Biochemist: We have a 64-residue minibinder against a bacterial group II intron maturase-specific domain-containing protein.

The target is: MCNKALHRFKHRIKQLTGRSWGVSLAYRYRELRRYIVGWMNYFALSEYYRPVPELDEWLRRRMRCCYWKQWRWPRTKISHLVSLGVSLKEAIKTGVSSKGPYAMSRTPITQMAMNNEWLKAEGLVSIKDQWVRFHYPVSTA

The starting design is: QRLAEIDRRYEAILDEFDEEYEELKRRLERGGGNSRRLRHAIRSYKIAKEVLREFRRAARRAAQ

A model of the two together, with the target as the first chain:
């Protein structure tokens, strides 16, 4: 719960979700899981988890930035949005936008397309899930 | 026919993009507002129309 510890956590997450970090998404997701699971041993000793939902929302937004940057060209962005269930009209309007990845990651269209369930299926760890797992472990007999 | 349905759908979207594009051009000609933002938006709609035509062509091929 120390502000200093939370700041260090966010700093490391920014490094692992940097748009210019030239590693595969699979490697990025593996490193994110390793760091978050390891950090939970320290943070989970605190019973006060007020920031956990906000951290997950922020982490998901950072990953949407990564996908937006990775898709690069408007045609590629539009194709992915359509495949994720966005209407053709909205996908084209969204995919040709000149706004940067961080601004685009907040739009309703990108949040609907790259939603929580999709990101989880892609491999993104949930900070909340790790907190729950730590405090309510399932016995493996 | 499926081709006629596809053409109708894509033409409706194209007409909407054309209306928005022409409105932006009128605003730029009047000299009001941020001309840089207007020129960027105009370029985006030009790209959007090109992409729409590509998607229409692909949809027509898939329906044949």
């Amino acid at each position: 719960m120390c502000n200093k510890a939370l700041h260090r956590f966010k700093h490391r997450i920014k490094q692992l979700t940097g748009r210019s970090w030239g590693v595969s998404l699979a490697y990025r997701y593996r490193e994110l899981r390793r760091y978050i699971v390891g950090w939970m041993n320290y943070f989970a000793l605190s019973e006060y988890y007020r920031p956990v939902p906000e951290l997950d929302e922020w982490l998901r937004r950072r990953m949407r930035c990564c996908y937006w940057k990775q898709w690069r060209w408007p045609r590629t962005k539009i194709s992915h949005l359509v495949s994720l269930g966005v209407s053709l009209k909205e996908a084209i309007k969204t995919g040709v936008s000149s706004k940067g990845p961080y601004a685009m990651s907040r739009t309703p269209i990108t949040q609907m397309a790259m939603n929580n369930e999709w990101l989880k299926a892609e491999g993104l760890v949930s900070i909340k899930d790790q907190w729950v797992r730590f405090h309510y472990p399932v016995s493996t007999a | 026919q499926r081709l006629a349905e596809i053409d109708r759908r894509y033409e409706a979207i194209l007409d909407e993009f054309d209306e928005e594009y022409e409105e932006l051009k009128r605003r730029l000609e009047r000299g009001g507002g941020n001309s840089r933002r207007l020129r960027h938006a105009i370029r985006s709609y030009k790209i959007a129309k090109e992409v729409l035509r590509e998607f229409r062509r692909a949809a027509r091929r898939a329906a044949q």

How does it sit?

Structural biologist: Two binder helices face the target. On helix 1, Y10, I13 and F17 cover target L88, K89, I92 and K93, while E16 forms a salt bridge with K89. On helix 2, A48, V51, L52 and F55 meet target I78, L88, I92 and V96, while E54 pairs with target R75. Every structure and effect here comes from computational prediction rather than measurement.

Biochemist: Is E16->D in the binder favourable or unfavourable for binding?

Structural biologist: Neither; it is predicted to be neutral. Aspartate is one carbon shorter, but still lies against target K89 and pairs with its charge. The starting design remains the current lead.

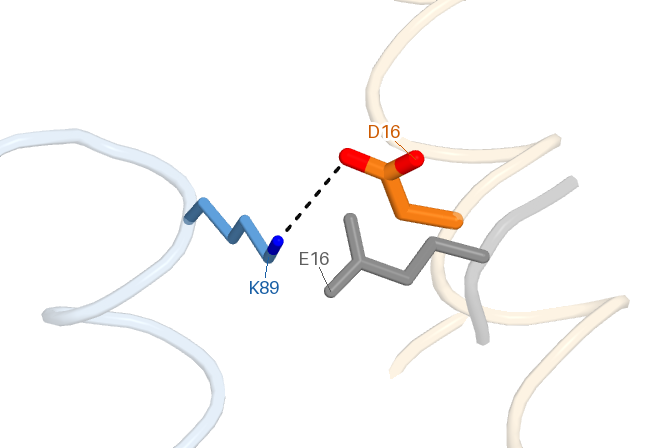
E16->D beside target K89, with the old side chain gray, the new one orange and target residues blue. The close-ups each come from a single predicted structure, whose polar contacts are dashed; the discussion ignores those that don't recur across predictions.

Biochemist: Is binding preserved, improved or reduced following I13->V + V51->S?

Structural biologist: Reduced, in the prediction. In the current lead, I13 touches target L88 and K89, and V51 touches target I78. The mutant cannot be placed reliably, so its contacts are unknown. Both mutations remove nonpolar surface, and either could be responsible.

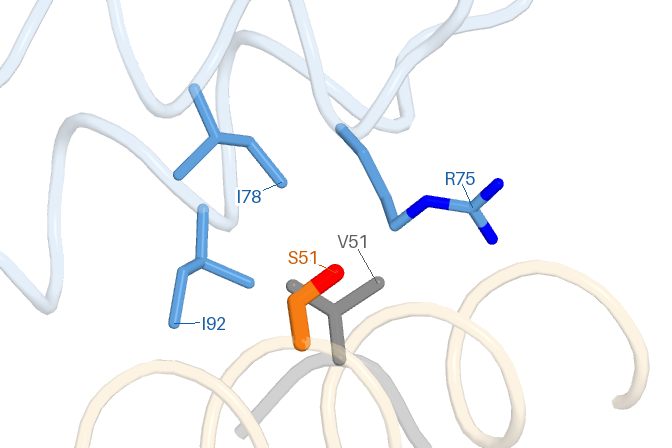
V51->S with target R75, I78 and I92.

Biochemist: Is V51->I alone a gain, a loss or neutral?

Structural biologist: A predicted gain, and it becomes the current lead. This helix 2 position still rests on target I78. Isoleucine keeps valine's branching and adds a carbon, which probably fills the space against that nonpolar neighbour better.

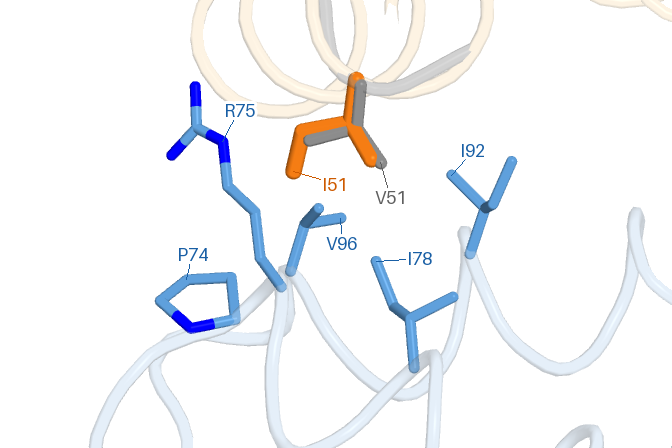
V51->I among target P74, R75, I78, I92 and V96.

Biochemist: Is I13->Q + F17->W favourable or unfavourable?

Structural biologist: It is predicted to be strongly unfavourable. The original helix 1 pair covers target L88, K89, I92 and K93, whereas the mutant has no dependable bound arrangement. Glutamine may be too polar for that surface, or tryptophan too bulky; their effects cannot be separated.

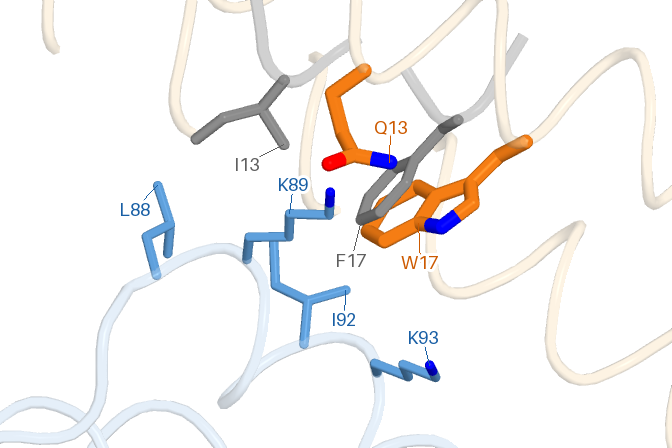
I13->Q + F17->W with target L88, K89, I92 and K93.

Biochemist: What happens to binding with I47->L + R53->E?

Structural biologist: It is predicted to improve, and both helix 2 mutations join the current lead. I47 touches target V96, while L47 also reaches P74, suggesting that its branching suits this nonpolar patch. Position 53 has no consistent target contact either way, though its charge reversal could help near a positively charged target. Neither mutation can take sole credit.

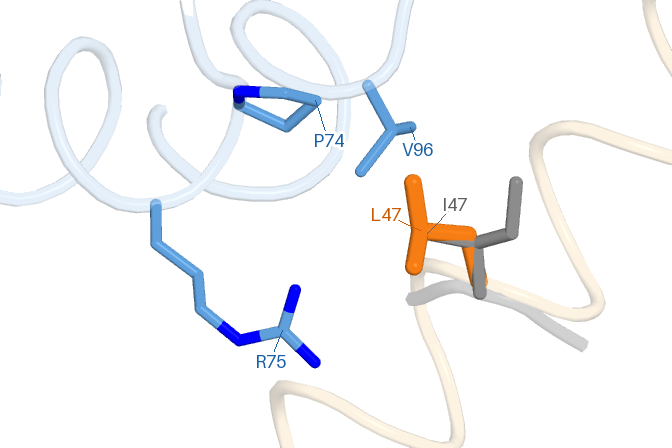
I47->L with target P74, R75 and V96.

Biochemist: How would you label A48->T: gain, loss or neutral?

Structural biologist: A large predicted loss. Alanine on helix 2 sits against target V96, but threonine meets I92 instead. The binder also loses the I13 contact with target K89, the E20 salt bridge to target K93 and the S44 hydrogen bond to the target V96 backbone. A bigger side chain here seems to disturb how both helices sit.

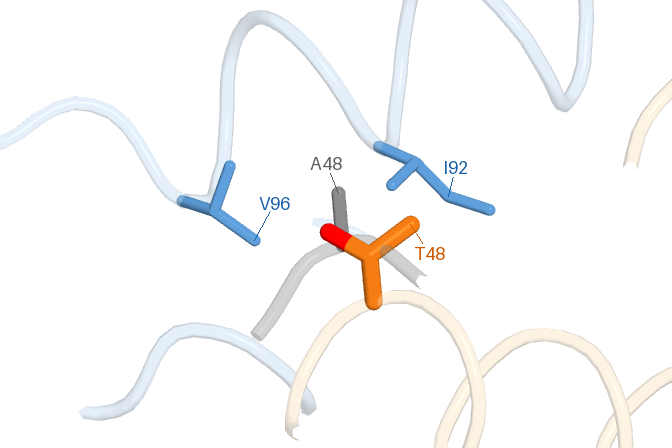
A48->T beside target I92 and V96.

Biochemist: Does Q1->N help or hurt?

Structural biologist: Neither, by the prediction. Both amides sit in the loop at the start of the binder, without lasting contact with the target.

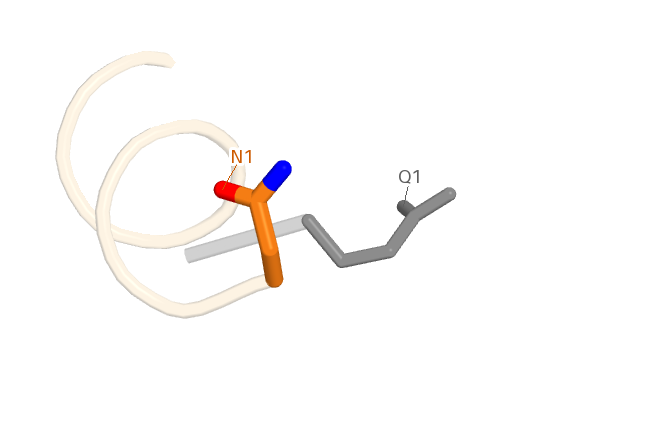
Q1->N, with no target residue near enough to draw.

Biochemist: Does S44->R + E54->V preserve, improve or reduce binding?

Structural biologist: Predicted binding is preserved, so the current lead stays. Like serine, R44 touches target V96 and hydrogen bonds to its backbone. V54 trades the salt bridge with target R75 for packing against it. Elsewhere, I13 gains target L88 and H40 hydrogen bonds to target S98, while L47 loses target P74. These changes may offset one another.

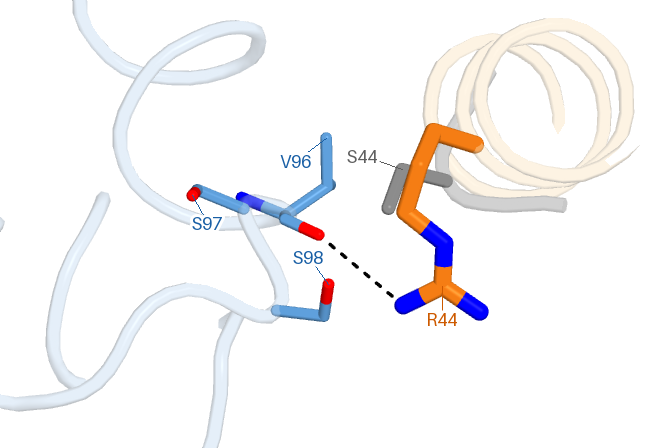
S44->R with target V96, S97 and S98.

Biochemist: Gain, loss or neutral for I13->Y + F55->V?

Structural biologist: A predicted loss. Y13 keeps the contact with target K89. However, F55 on helix 2 spans target I78 and L88, and valine only grazes L88. Losing that broad nonpolar contact is a plausible cause, although the tyrosine may contribute.

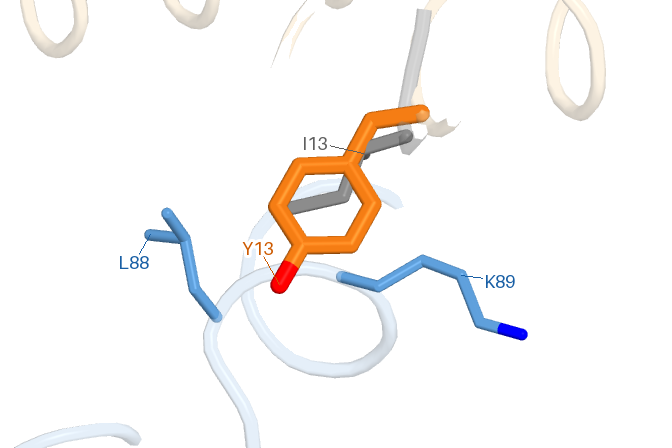
I13->Y beside target L88 and K89.

Biochemist: Is E16->D + S44->E favourable or unfavourable?

Structural biologist: Favourable in the prediction, and this mutant becomes the current lead. D16 keeps the salt bridge to target K89. E44 gives up serine's hydrogen bond to target V96, but lies against V96 and S97 and hydrogen bonds to both the backbone and side chain of S98. I13 also gains packing with target L88, and E54 with target R75. Since E16->D alone looks neutral in the starting design, glutamate's reach into this target loop is the likelier explanation.

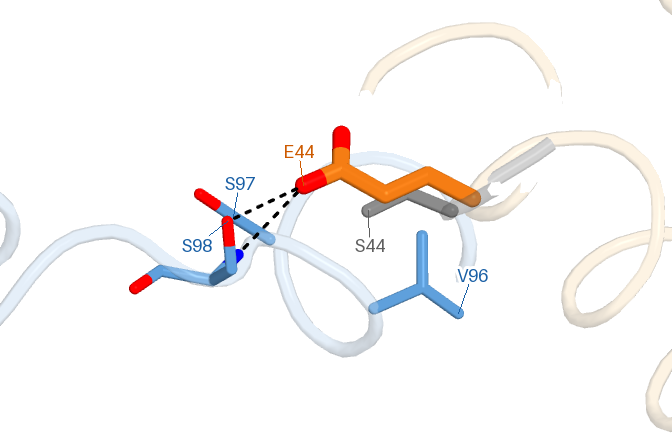
S44->E with target V96, S97 and S98.

Biochemist: How does binding fare with A48->V?

Structural biologist: It is predicted to fall sharply. Valine keeps target V96 and adds I92, but E44 loses both hydrogen bonds to target S98. Valine and threonine have similar shapes and both do badly, which points to bulk at position 48 more than polarity.

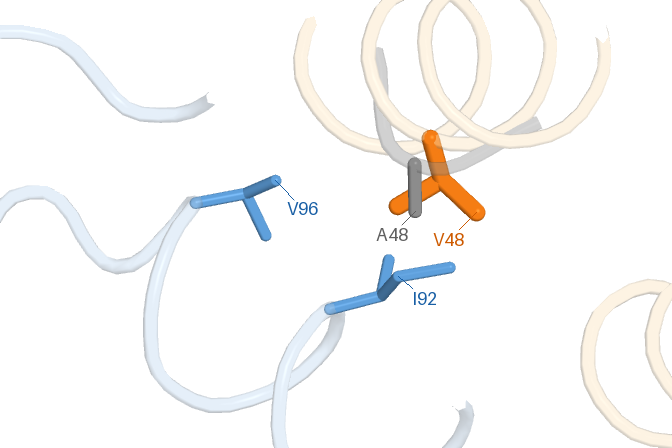
A48->V beside target I92 and V96.

Biochemist: What label does Y10->K get?

Structural biologist: A large predicted loss. Y10 on helix 1 lies against target L88, and the mutant's placement is too uncertain to describe. Lysine probably replaces the ring's packing surface poorly, and it brings positive charge toward an already basic site.

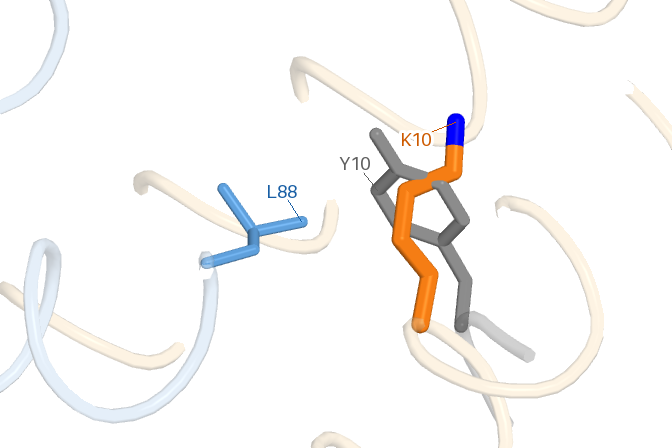
Y10->K beside target L88, with the mutant laid onto the current lead's pose.

Biochemist: Would E44->F + I51->F be favourable or unfavourable?

Structural biologist: Neither; it is computed to be about neutral and is not carried forward. F44 touches target K93 and V96, without the hydrogen bonds to S98. F51 keeps target R75 and I78 and adds P74 and V96, while L47 loses P74. E20 gains a salt bridge to target K89, and H40 a hydrogen bond to target S98. The new contacts may compensate for those lost.

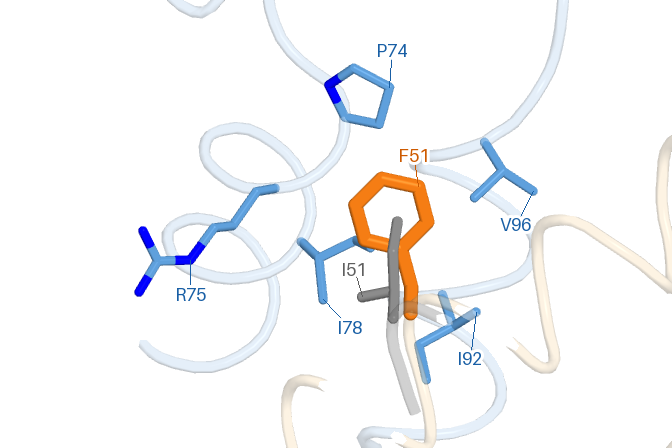
I51->F among target P74, R75, I78, I92 and V96.

Biochemist: Is binding preserved, improved or reduced after I51->L?

Structural biologist: Preserved, in the prediction. Leucine keeps target I78 but loses R75. E54 also stops packing against R75, while F55 gains it and loses target L88. Either isomer seems able to cover I78, and the current lead keeps isoleucine.

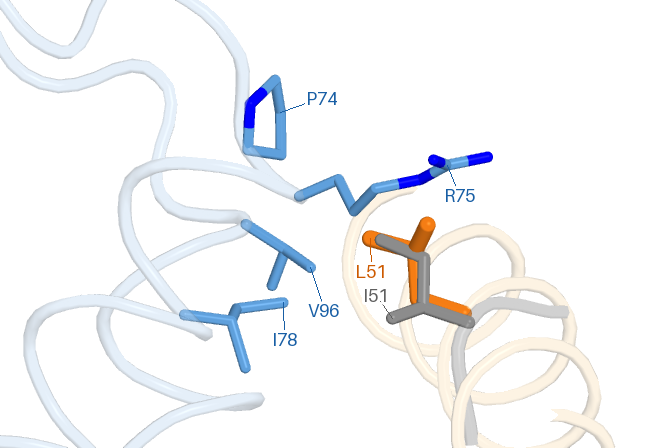
I51->L with target P74, R75, I78 and V96.

Biochemist: Is F17->E a gain, a loss or neutral?

Structural biologist: A predicted loss. The helix 1 ring lies across target K89, I92 and K93, whereas glutamate only brushes the last two. New contacts appear, including E20 with target K89 and L52 with target L88, but apparently do not compensate. Despite the nearby lysines, this spot seems to favour packing against their carbon chains and I92 over an opposite charge.

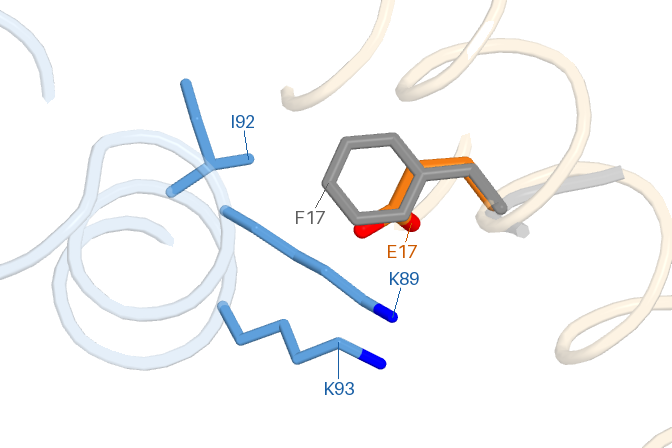
F17->E with target K89, I92 and K93.

Biochemist: Is L47->R favourable or unfavourable?

Structural biologist: Unfavourable, as modelled. Arginine keeps target V96 but loses P74, although E20 gains a salt bridge to target K89. A long, positive side chain probably fits this nonpolar patch less well than leucine.

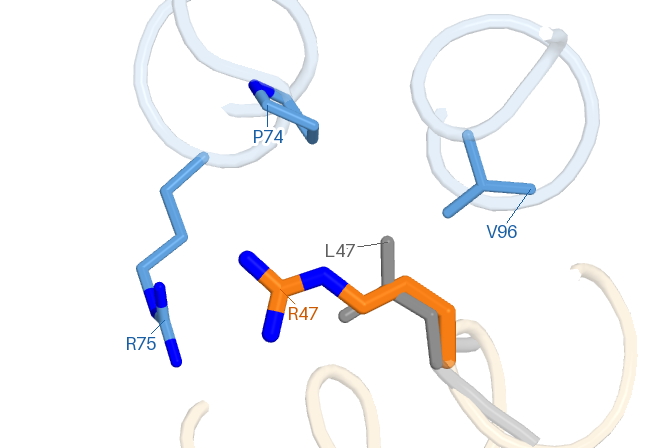
L47->R with target P74, R75 and V96.

Biochemist: Does A12->S preserve, improve or reduce binding?

Structural biologist: Binding is expected to be preserved. Neither side chain at this helix 1 position engages the target consistently, and the current lead keeps alanine.

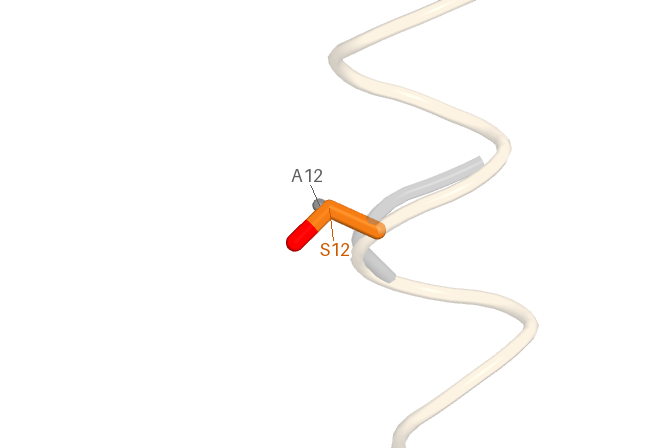
A12->S, with no target residue near enough to draw.

Biochemist: Which design is best overall?

Structural biologist: The one carrying E16->D + S44->E + I47->L + V51->I + R53->E. It is predicted to bind far better than the start, and its interface is modelled with confidence.

Its sequence is: QRLAEIDRRYEAILDDFDEEYEELKRRLERGGGNSRRLRHAIREYKLAKEILEEFRRAARRAAQ

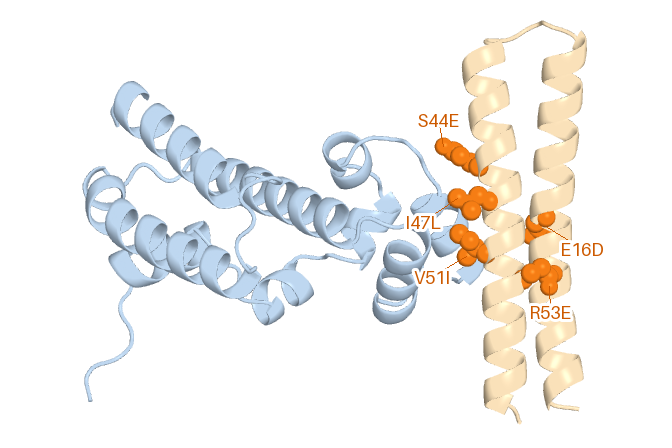
The whole final complex, with the target pale blue, the binder pale orange and side chains that differ from the start as orange spheres.

Biochemist: So what does this target want from a binder?

Structural biologist: The predictions favour a nonpolar core with polar contacts around it. On helix 1, that means aromatic Y10 and F17, with I13, over target L88, I92 and the carbon chains of K89 and K93. On helix 2, it means leucine at 47 against target P74 and V96, a small alanine at 48, and isoleucine or leucine at 51 against target I78. L52 covers target I92, and F55 spans target I78 and L88.

Around that core, they favour glutamate at 44 reaching target S98 and accept either acid at 16 beside target K89. E20 and E54 pair with target K93 and R75, though positions 44 and 54 tolerate other side chains in double mutants. The predictions argue against branched bulk at 48, and against charged replacements such as lysine at 10, glutamate at 17 or arginine at 47. Shrinking 51 or 55 also looks risky, although that evidence comes only from paired mutations.